# Mutating an antibody Fv against the tail completion protein

The target is the tail completion protein: MSNTLIRKALNSVVEELSASLSTNQRPIKVNWENVKGDHANGNGVYLEPYLLPAPTQFVGFQQKGRIYAGVYQVAVVFPAGAGTQYASELADAIATSAKWQGVKIAGAAFQLQDAPYTSSVIEDIDRARIVVSVLYNCCA

The starting Fv, with heavy chain (HC) and light chain (LC) each numbered sequentially: VH: QVQLVQSGAEVKKPGASVKVSCKAFGYTFTEDFIHWVRQAPGQGLEWVGWINAEDGDTNYAQKFQGRVTMTRDTSISTAYMELSRLRSDDTAVYYCARLVYGEPMIDIWGQGTMVTVSS VL: DIQMTQSPSSVSASVGDRVTIACRASESVQILLNWYQQRPGKAPQLLIYAISLLYSGVPSRFSGSGSGTDFTLTINSLQPEDFATYYCQQDYKDLSTFGGGTKLEIK

Here is the predicted structure of the unmutated complex.
Amino acid sequence: MSNTLIRKALNSVVEELSASLSTNQRPIKVNWENVKGDHANGNGVYLEPYLLPAPTQFVGFQQKGRIYAGVYQVAVVFPAGAGTQYASELADAIATSAKWQGVKIAGAAFQLQDAPYTSSVIEDIDRARIVVSVLYNCCA
Amino acid sequence: QVQLVQSGAEVKKPGASVKVSCKAFGYTFTEDFIHWVRQAPGQGLEWVGWINAEDGDTNYAQKFQGRVTMTRDTSISTAYMELSRLRSDDTAVYYCARLVYGEPMIDIWGQGTMVTVSS
Amino acid sequence: DIQMTQSPSSVSASVGDRVTIACRASESVQILLNWYQQRPGKAPQLLIYAISLLYSGVPSRFSGSGSGTDFTLTINSLQPEDFATYYCQQDYKDLSTFGGGTKLEIK
């Protein structure tokens, strides 16, 4: 068990969501963590996932078990100043997806700590974002 | 301001073709999609298809496959819908409408073009 | 193709009433569900997009809700200008379809 396996499993959910939410008229691309690429496609919306692990904890008799916990975040990134509320609806669709509860990792008990939730709009000069937070733990 | 202006009413005989134009004003035509929607008298809205103004890619409702052709001329910011082998049940008002690329908003509609197919 | 079923096909109501119009998709349309108002002799006008978001200039007495396959347009405190025909529309997977429409008539 490792944070790398957790990242891969959670990234797979984002990959499925971006595909199912994308259309020819409204593509939704993913700028993966620590991968060079085009972060923006003009007036398009894209996703930026990040894994934010907490310190791993020992549990159980003789400290043989481990809890991997943290926050997985998916930013829905869209053009600043456009006033679009489409990104808000996309963030809600991501947060409420049943796919988060279907995550399976071999040899581990993955679970959500609570329902995924969305942030308020965070604006920058050229871009704005709404962040979906997925609180998890994984016992191995 | 942003608007779509359509060509005038047409009267056609069965078996003919009609080509309706939709000229865009007040925005960058090539950044968006143009949808075509028709409405027979007293009836509901029926989606015909869309065209990507940038590259000319199209998508048509199955009902119109083989009879509809959508094109555009980017030099004059104009989209076209041509419907061939006209039947009396093609009598309708034909609307064009803009979808902003990357947004859910089909927000601006043309005024409509009445096409009458009668013998 | 995704079928859109609207109900009722018509409704009679009085000024000040609350009216609810339903729209059902034959399969999930995610969030790509829009509502249009069409007054007699006019082009349709966007009312609500992405299920629940009011288009610019639309009065707050209009609201949309729902998810996946089942959607609702609600008009609180009807005004005289609200007597029109209402259409839902899905635009998922690049193939659009409209509901059959709901005609809202004065009682």

Every structure and binding verdict here comes from computation, and none from experiment.

## 1. LC K93L

LC K93L is predicted to weaken binding relative to the starting design, which remains the baseline. The mutation replaces a positive charge in CDR-L3 with a hydrophobic side chain. Neither design can be placed reliably on the target, so contacts cannot explain the result.

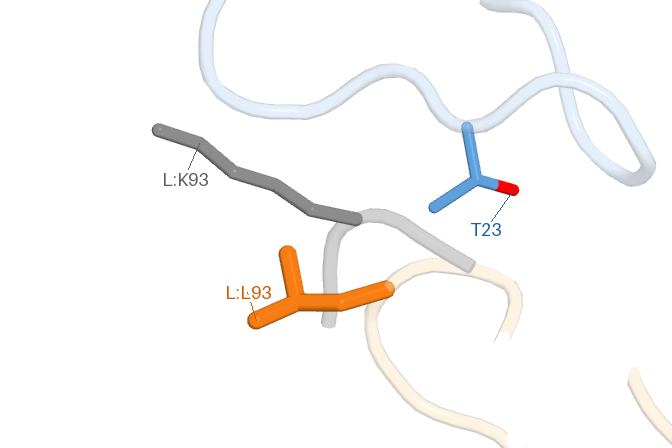
LC K93L beside target T23, with the old side chain in gray, the new one in orange and the target in blue. In every panel, a dashed line is a polar contact in that particular model; the discussion ignores those that don't recur across predictions.

## 2. LC L32F and LC L53I

The candidate carrying LC L32F and LC L53I is a better predicted binder and becomes the baseline. The Fv now settles into a defined position. LC F32 in CDR-L1 rests against target L21, R26 and Y86, while LC I53 in CDR-L2 meets the helical target residues Q85 and E89. An aromatic ring plausibly suits a patch of leucine, arginine and tyrosine, but the two mutations arrive together and neither can take the credit alone.

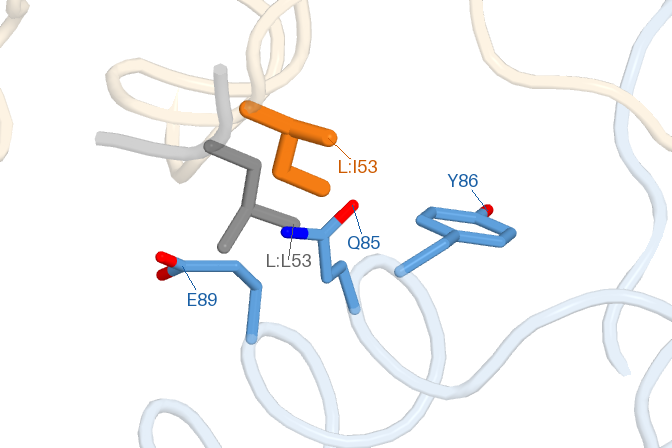
LC L53I with target Q85, Y86 and E89.

## 3. LC I31L and LC I53L

Combining LC I31L with the reversion LC I53L is computed to be unfavorable, and the baseline stands. Beforehand, LC I31 in CDR-L1 lies against target Y86, E89 and L90, and LC I53 against Q85 and E89. With both leucines, the placement becomes uncertain. Isoleucine and leucine are isomers, so branching, more than hydrophobicity, probably matters at one or both positions.

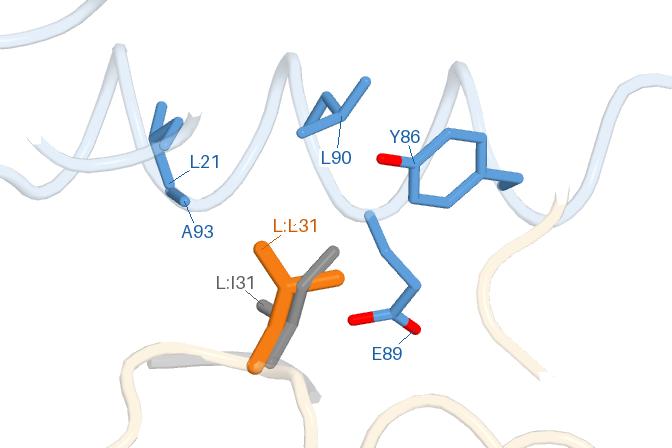
LC I31L with target L21, Y86, E89, L90 and A93.

## 4. HC F33N

HC F33N gives a much poorer predicted binder and is dropped. In the baseline, this CDR-H1 phenylalanine presses against Q25 in a target loop. With the smaller, polar asparagine, no dependable binding mode emerges, which suggests that the glutamine needs a broad surface to lie on.

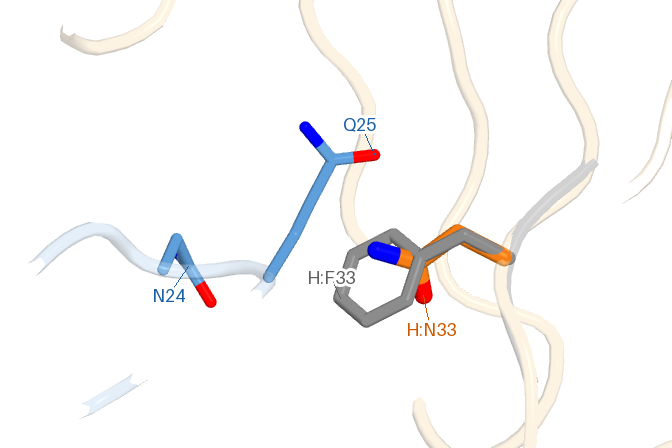
HC F33N overlaid on the baseline pose, with target N24 and Q25.

## 5. HC F33M

HC F33M is predicted to weaken binding greatly, so phenylalanine stays. Methionine keeps the position hydrophobic, yet the Fv again has no clear placement. A flexible chain seems unable to replace the flat, rigid ring against target Q25.

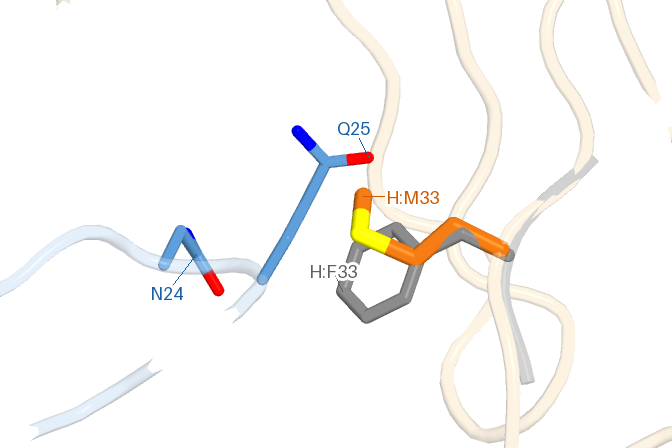
HC F33M overlaid on the baseline pose, with target N24 and Q25.

## 6. HC D32N

HC D32N is computed to be favorable and joins the baseline. Neither aspartate nor asparagine makes a lasting target contact from this CDR-H1 position, and elsewhere LC K93 loses a hydrogen bond to the backbone of target A19. The contacts do not explain the gain. Removing a negative charge next to HC F33 might help indirectly, through electrostatics or loop shape.

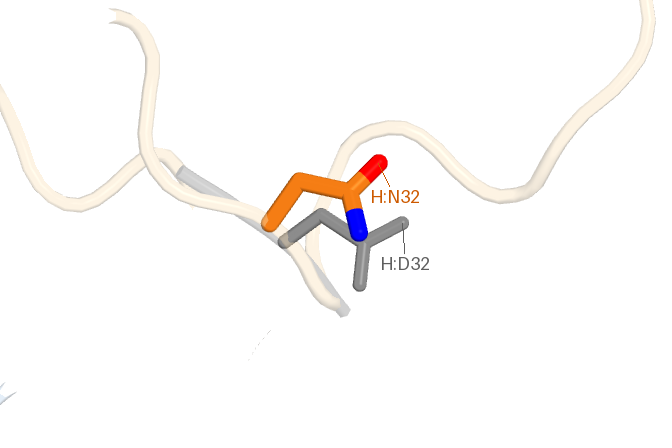
HC D32N, with no target residue near enough to draw.

## 7. HC Y101E and LC F32L

Together, HC Y101E and LC F32L make a far poorer predicted binder, and both are discarded. In the baseline, HC Y101 in CDR-H3 sits against target P27, and LC F32 spans target L21, R26 and Y86. Without the two rings, the complex cannot be modelled with confidence. Lost packing is a likely cause, though this candidate cannot divide the cost between them.

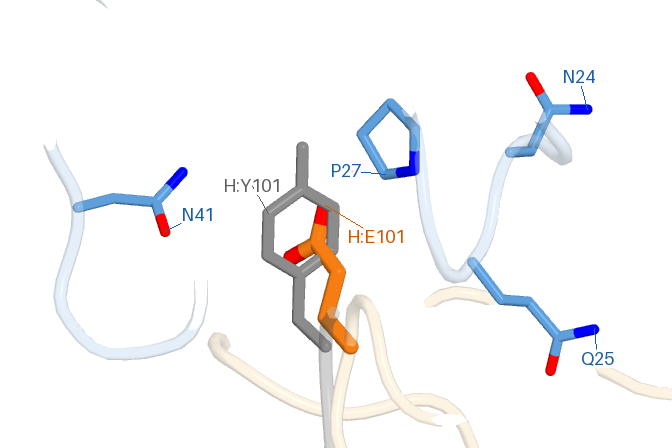
HC Y101E overlaid on the baseline pose, with target N24, Q25, P27 and N41.

## 8. LC A50K

LC A50K is computed to be strongly unfavorable and is not kept. The CDR-L2 alanine only grazes target E89. Lysine could in principle pair with that glutamate, but the candidate finds no reliable position on the target. There may be too little room here for a long, charged side chain.

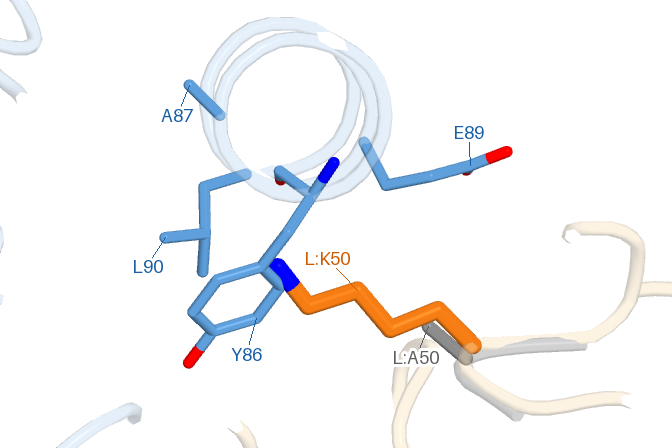
LC A50K overlaid on the baseline pose, with target Y86, A87, E89 and L90.

## 9. HC Y101E

On its own, HC Y101E is predicted to weaken binding sharply, leaving the baseline unchanged. The tyrosine's packing against target P27 gives way to a faint contact between glutamate and target Q25. LC I53 also loses target Y86, and the LC Y92 backbone loses its hydrogen bond to target R26.

A new salt bridge from LC D91 to target R26 and a restored hydrogen bond from LC K93 to the target A19 backbone do not compensate. Aromatic rings stack well on proline, and a carboxylate is probably a poor substitute.

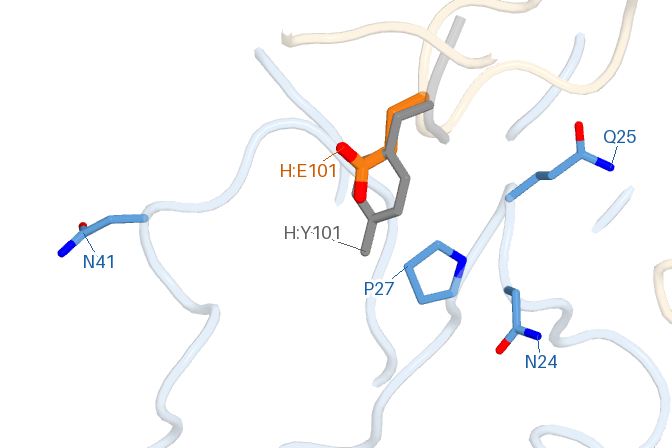
HC Y101E with target N24, Q25, P27 and N41.

## 10. HC F33Y and LC I31L

The candidate with HC F33Y and LC I31L is a much poorer predicted binder and is set aside. In the baseline, HC F33 contacts target N24 and Q25, and LC I31 contacts target Y86, E89 and L90. After the mutations, the docking is unresolved. The added hydroxyl may crowd the target loop, but its effect cannot be separated from the leucine's.

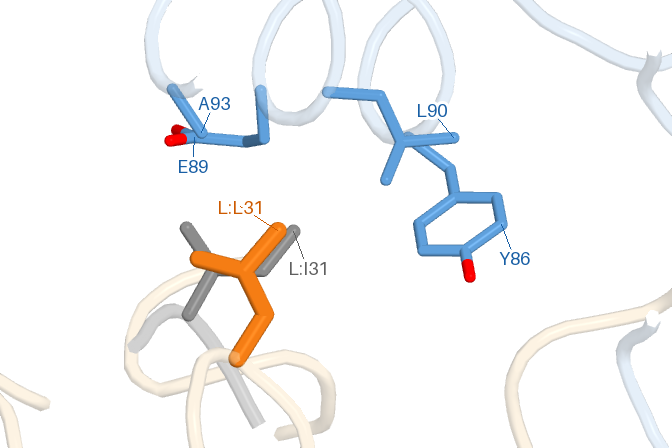
LC I31L with target Y86, E89, L90 and A93.

## 11. HC Y101R

HC Y101R is computed to be unfavorable, so tyrosine is retained. Arginine lies against target N41 instead of P27. Target R26 gains a hydrogen bond from the HC P104 backbone and a salt bridge with LC D91, while losing its bond to the LC Y92 backbone. The penalty is smaller than with glutamate, perhaps because arginine's long side chain still offers some packing. Both charges give up P27, which points to the value of the ring.

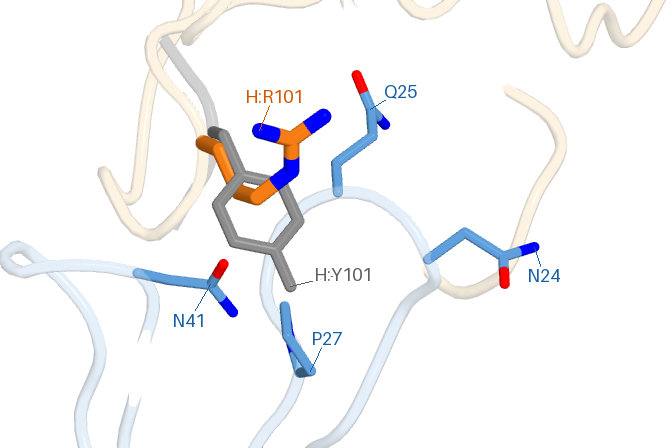
HC Y101R with target N24, Q25, P27 and N41.

## 12. LC I31L

LC I31L alone is predicted to weaken binding and is not carried forward. Leucine keeps target E89 and L90 but loses Y86, suggesting that isoleucine's branch near the backbone fits this helix better. Elsewhere, LC F32 picks up target T23, and target R26 again trades its bond to the LC Y92 backbone for a salt bridge with LC D91.

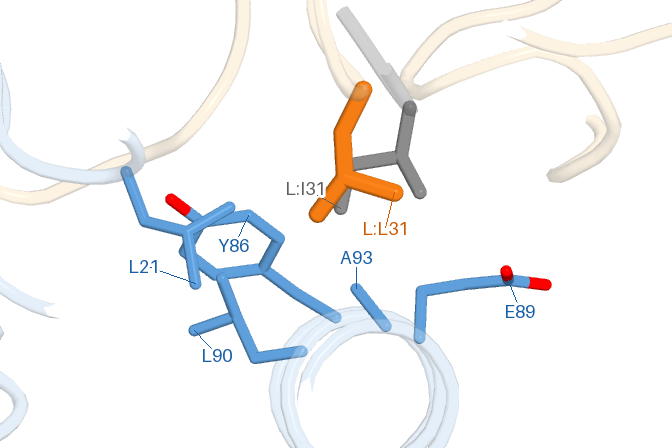
LC I31L with target L21, Y86, E89, L90 and A93.

## 13. HC P104S and LC I53L

Pairing HC P104S with LC I53L is computed to be highly unfavorable, and the baseline holds. Both baseline residues touch target Y86: HC P104 from CDR-H3, and LC I53 alongside its contacts with target Q85 and E89. The candidate has no trustworthy placement. Weaker packing around Y86 or a looser CDR-H3 could be responsible, but neither mutation is isolated.

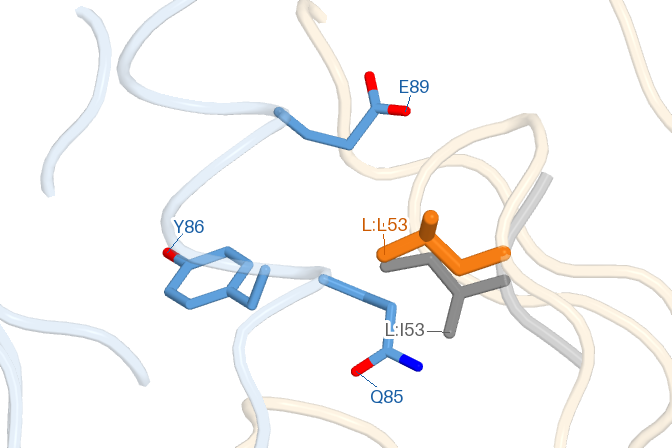
LC I53L with target Q85, Y86 and E89.

## 14. LC Y92A

LC Y92A is predicted to strengthen binding and enters the baseline. The CDR-L3 tyrosine hydrogen-bonds to the backbone of target S20 and, through its own backbone, to target R26. Alanine only brushes target T23 and R26, while LC Q30 takes over the bond to the S20 backbone. Removing the bulky ring may let CDR-L1 settle more comfortably against the target.

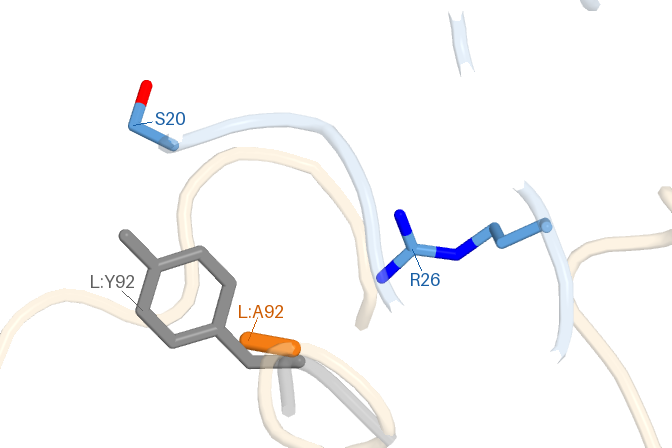
LC Y92A with target S20 and R26.

## 15. LC I51V

LC I51V is computed to be about neutral, and the baseline keeps isoleucine. Neither side chain holds a consistent target contact from this CDR-L2 position, which fits the negligible effect of trimming one carbon.

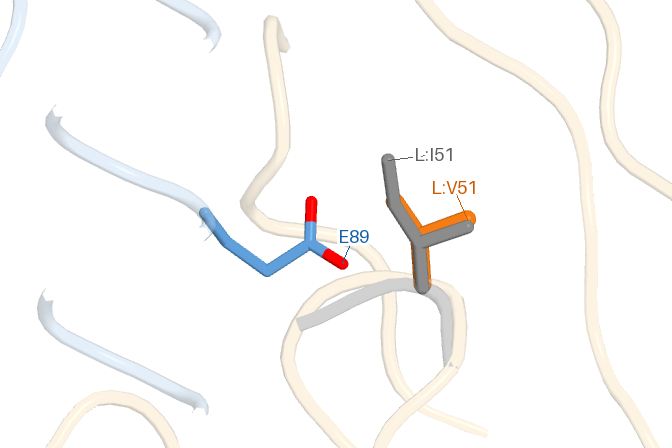
LC I51V with target E89.

## The final design and what the target wants

The best design is candidate 14, which carries HC D32N with LC L32F, L53I and Y92A. It is a far better predicted binder than the start, although confidence in its modelled interface is only moderate.

Final sequence: VH: QVQLVQSGAEVKKPGASVKVSCKAFGYTFTENFIHWVRQAPGQGLEWVGWINAEDGDTNYAQKFQGRVTMTRDTSISTAYMELSRLRSDDTAVYYCARLVYGEPMIDIWGQGTMVTVSS VL: DIQMTQSPSSVSASVGDRVTIACRASESVQIFLNWYQQRPGKAPQLLIYAISILYSGVPSRFSGSGSGTDFTLTINSLQPEDFATYYCQQDAKDLSTFGGGTKLEIK

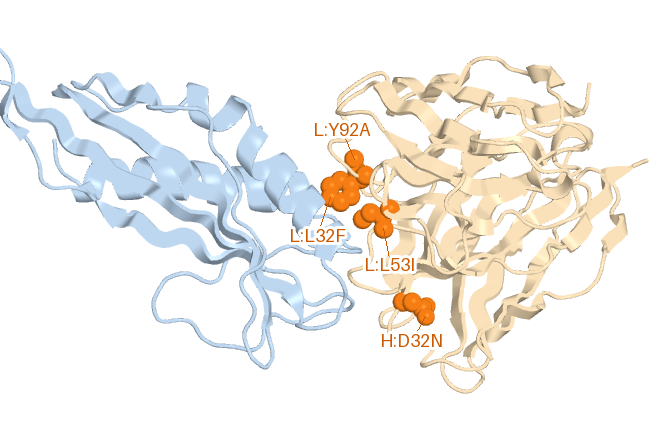
The final complex, with the target in pale blue, the binder in pale orange and side chains that differ from the start as orange spheres.

The predictions favor a binder that grips two target features. The first is the loop from T23 to P27. Target Q25 is surrounded by HC F33, W50 and L99, with hydrogen bonds from HC H35 and the HC G102 backbone. LC D94 bonds to target N24, the LC D91 backbone to R26, and LC Q30 to nearby S20. Among the residues tried, the predictions prefer phenylalanine at HC 33 and tyrosine at HC 101, where it covers target P27 and N41.

The second is the helical face formed by target Q85, Y86, E89 and L90, where closely fitted nonpolar side chains are favored, with LC S52 adding a hydrogen bond to E89. Isoleucine is preferred to leucine at LC 31. LC F32, LC I53 and HC P104 complete the packing around target Y86, though the evidence for them comes only from paired mutations. At the margins, the predictions favor a small alanine at LC 92 and a neutral asparagine at HC 32.

They disfavor giving up the ring at HC 33, placing a charge at HC 101 and putting lysine at LC 50. Extra polar contacts are no guarantee either: each candidate that gains the salt bridge between LC D91 and target R26 also loses packing on P27 or Y86, and is a poorer predicted binder.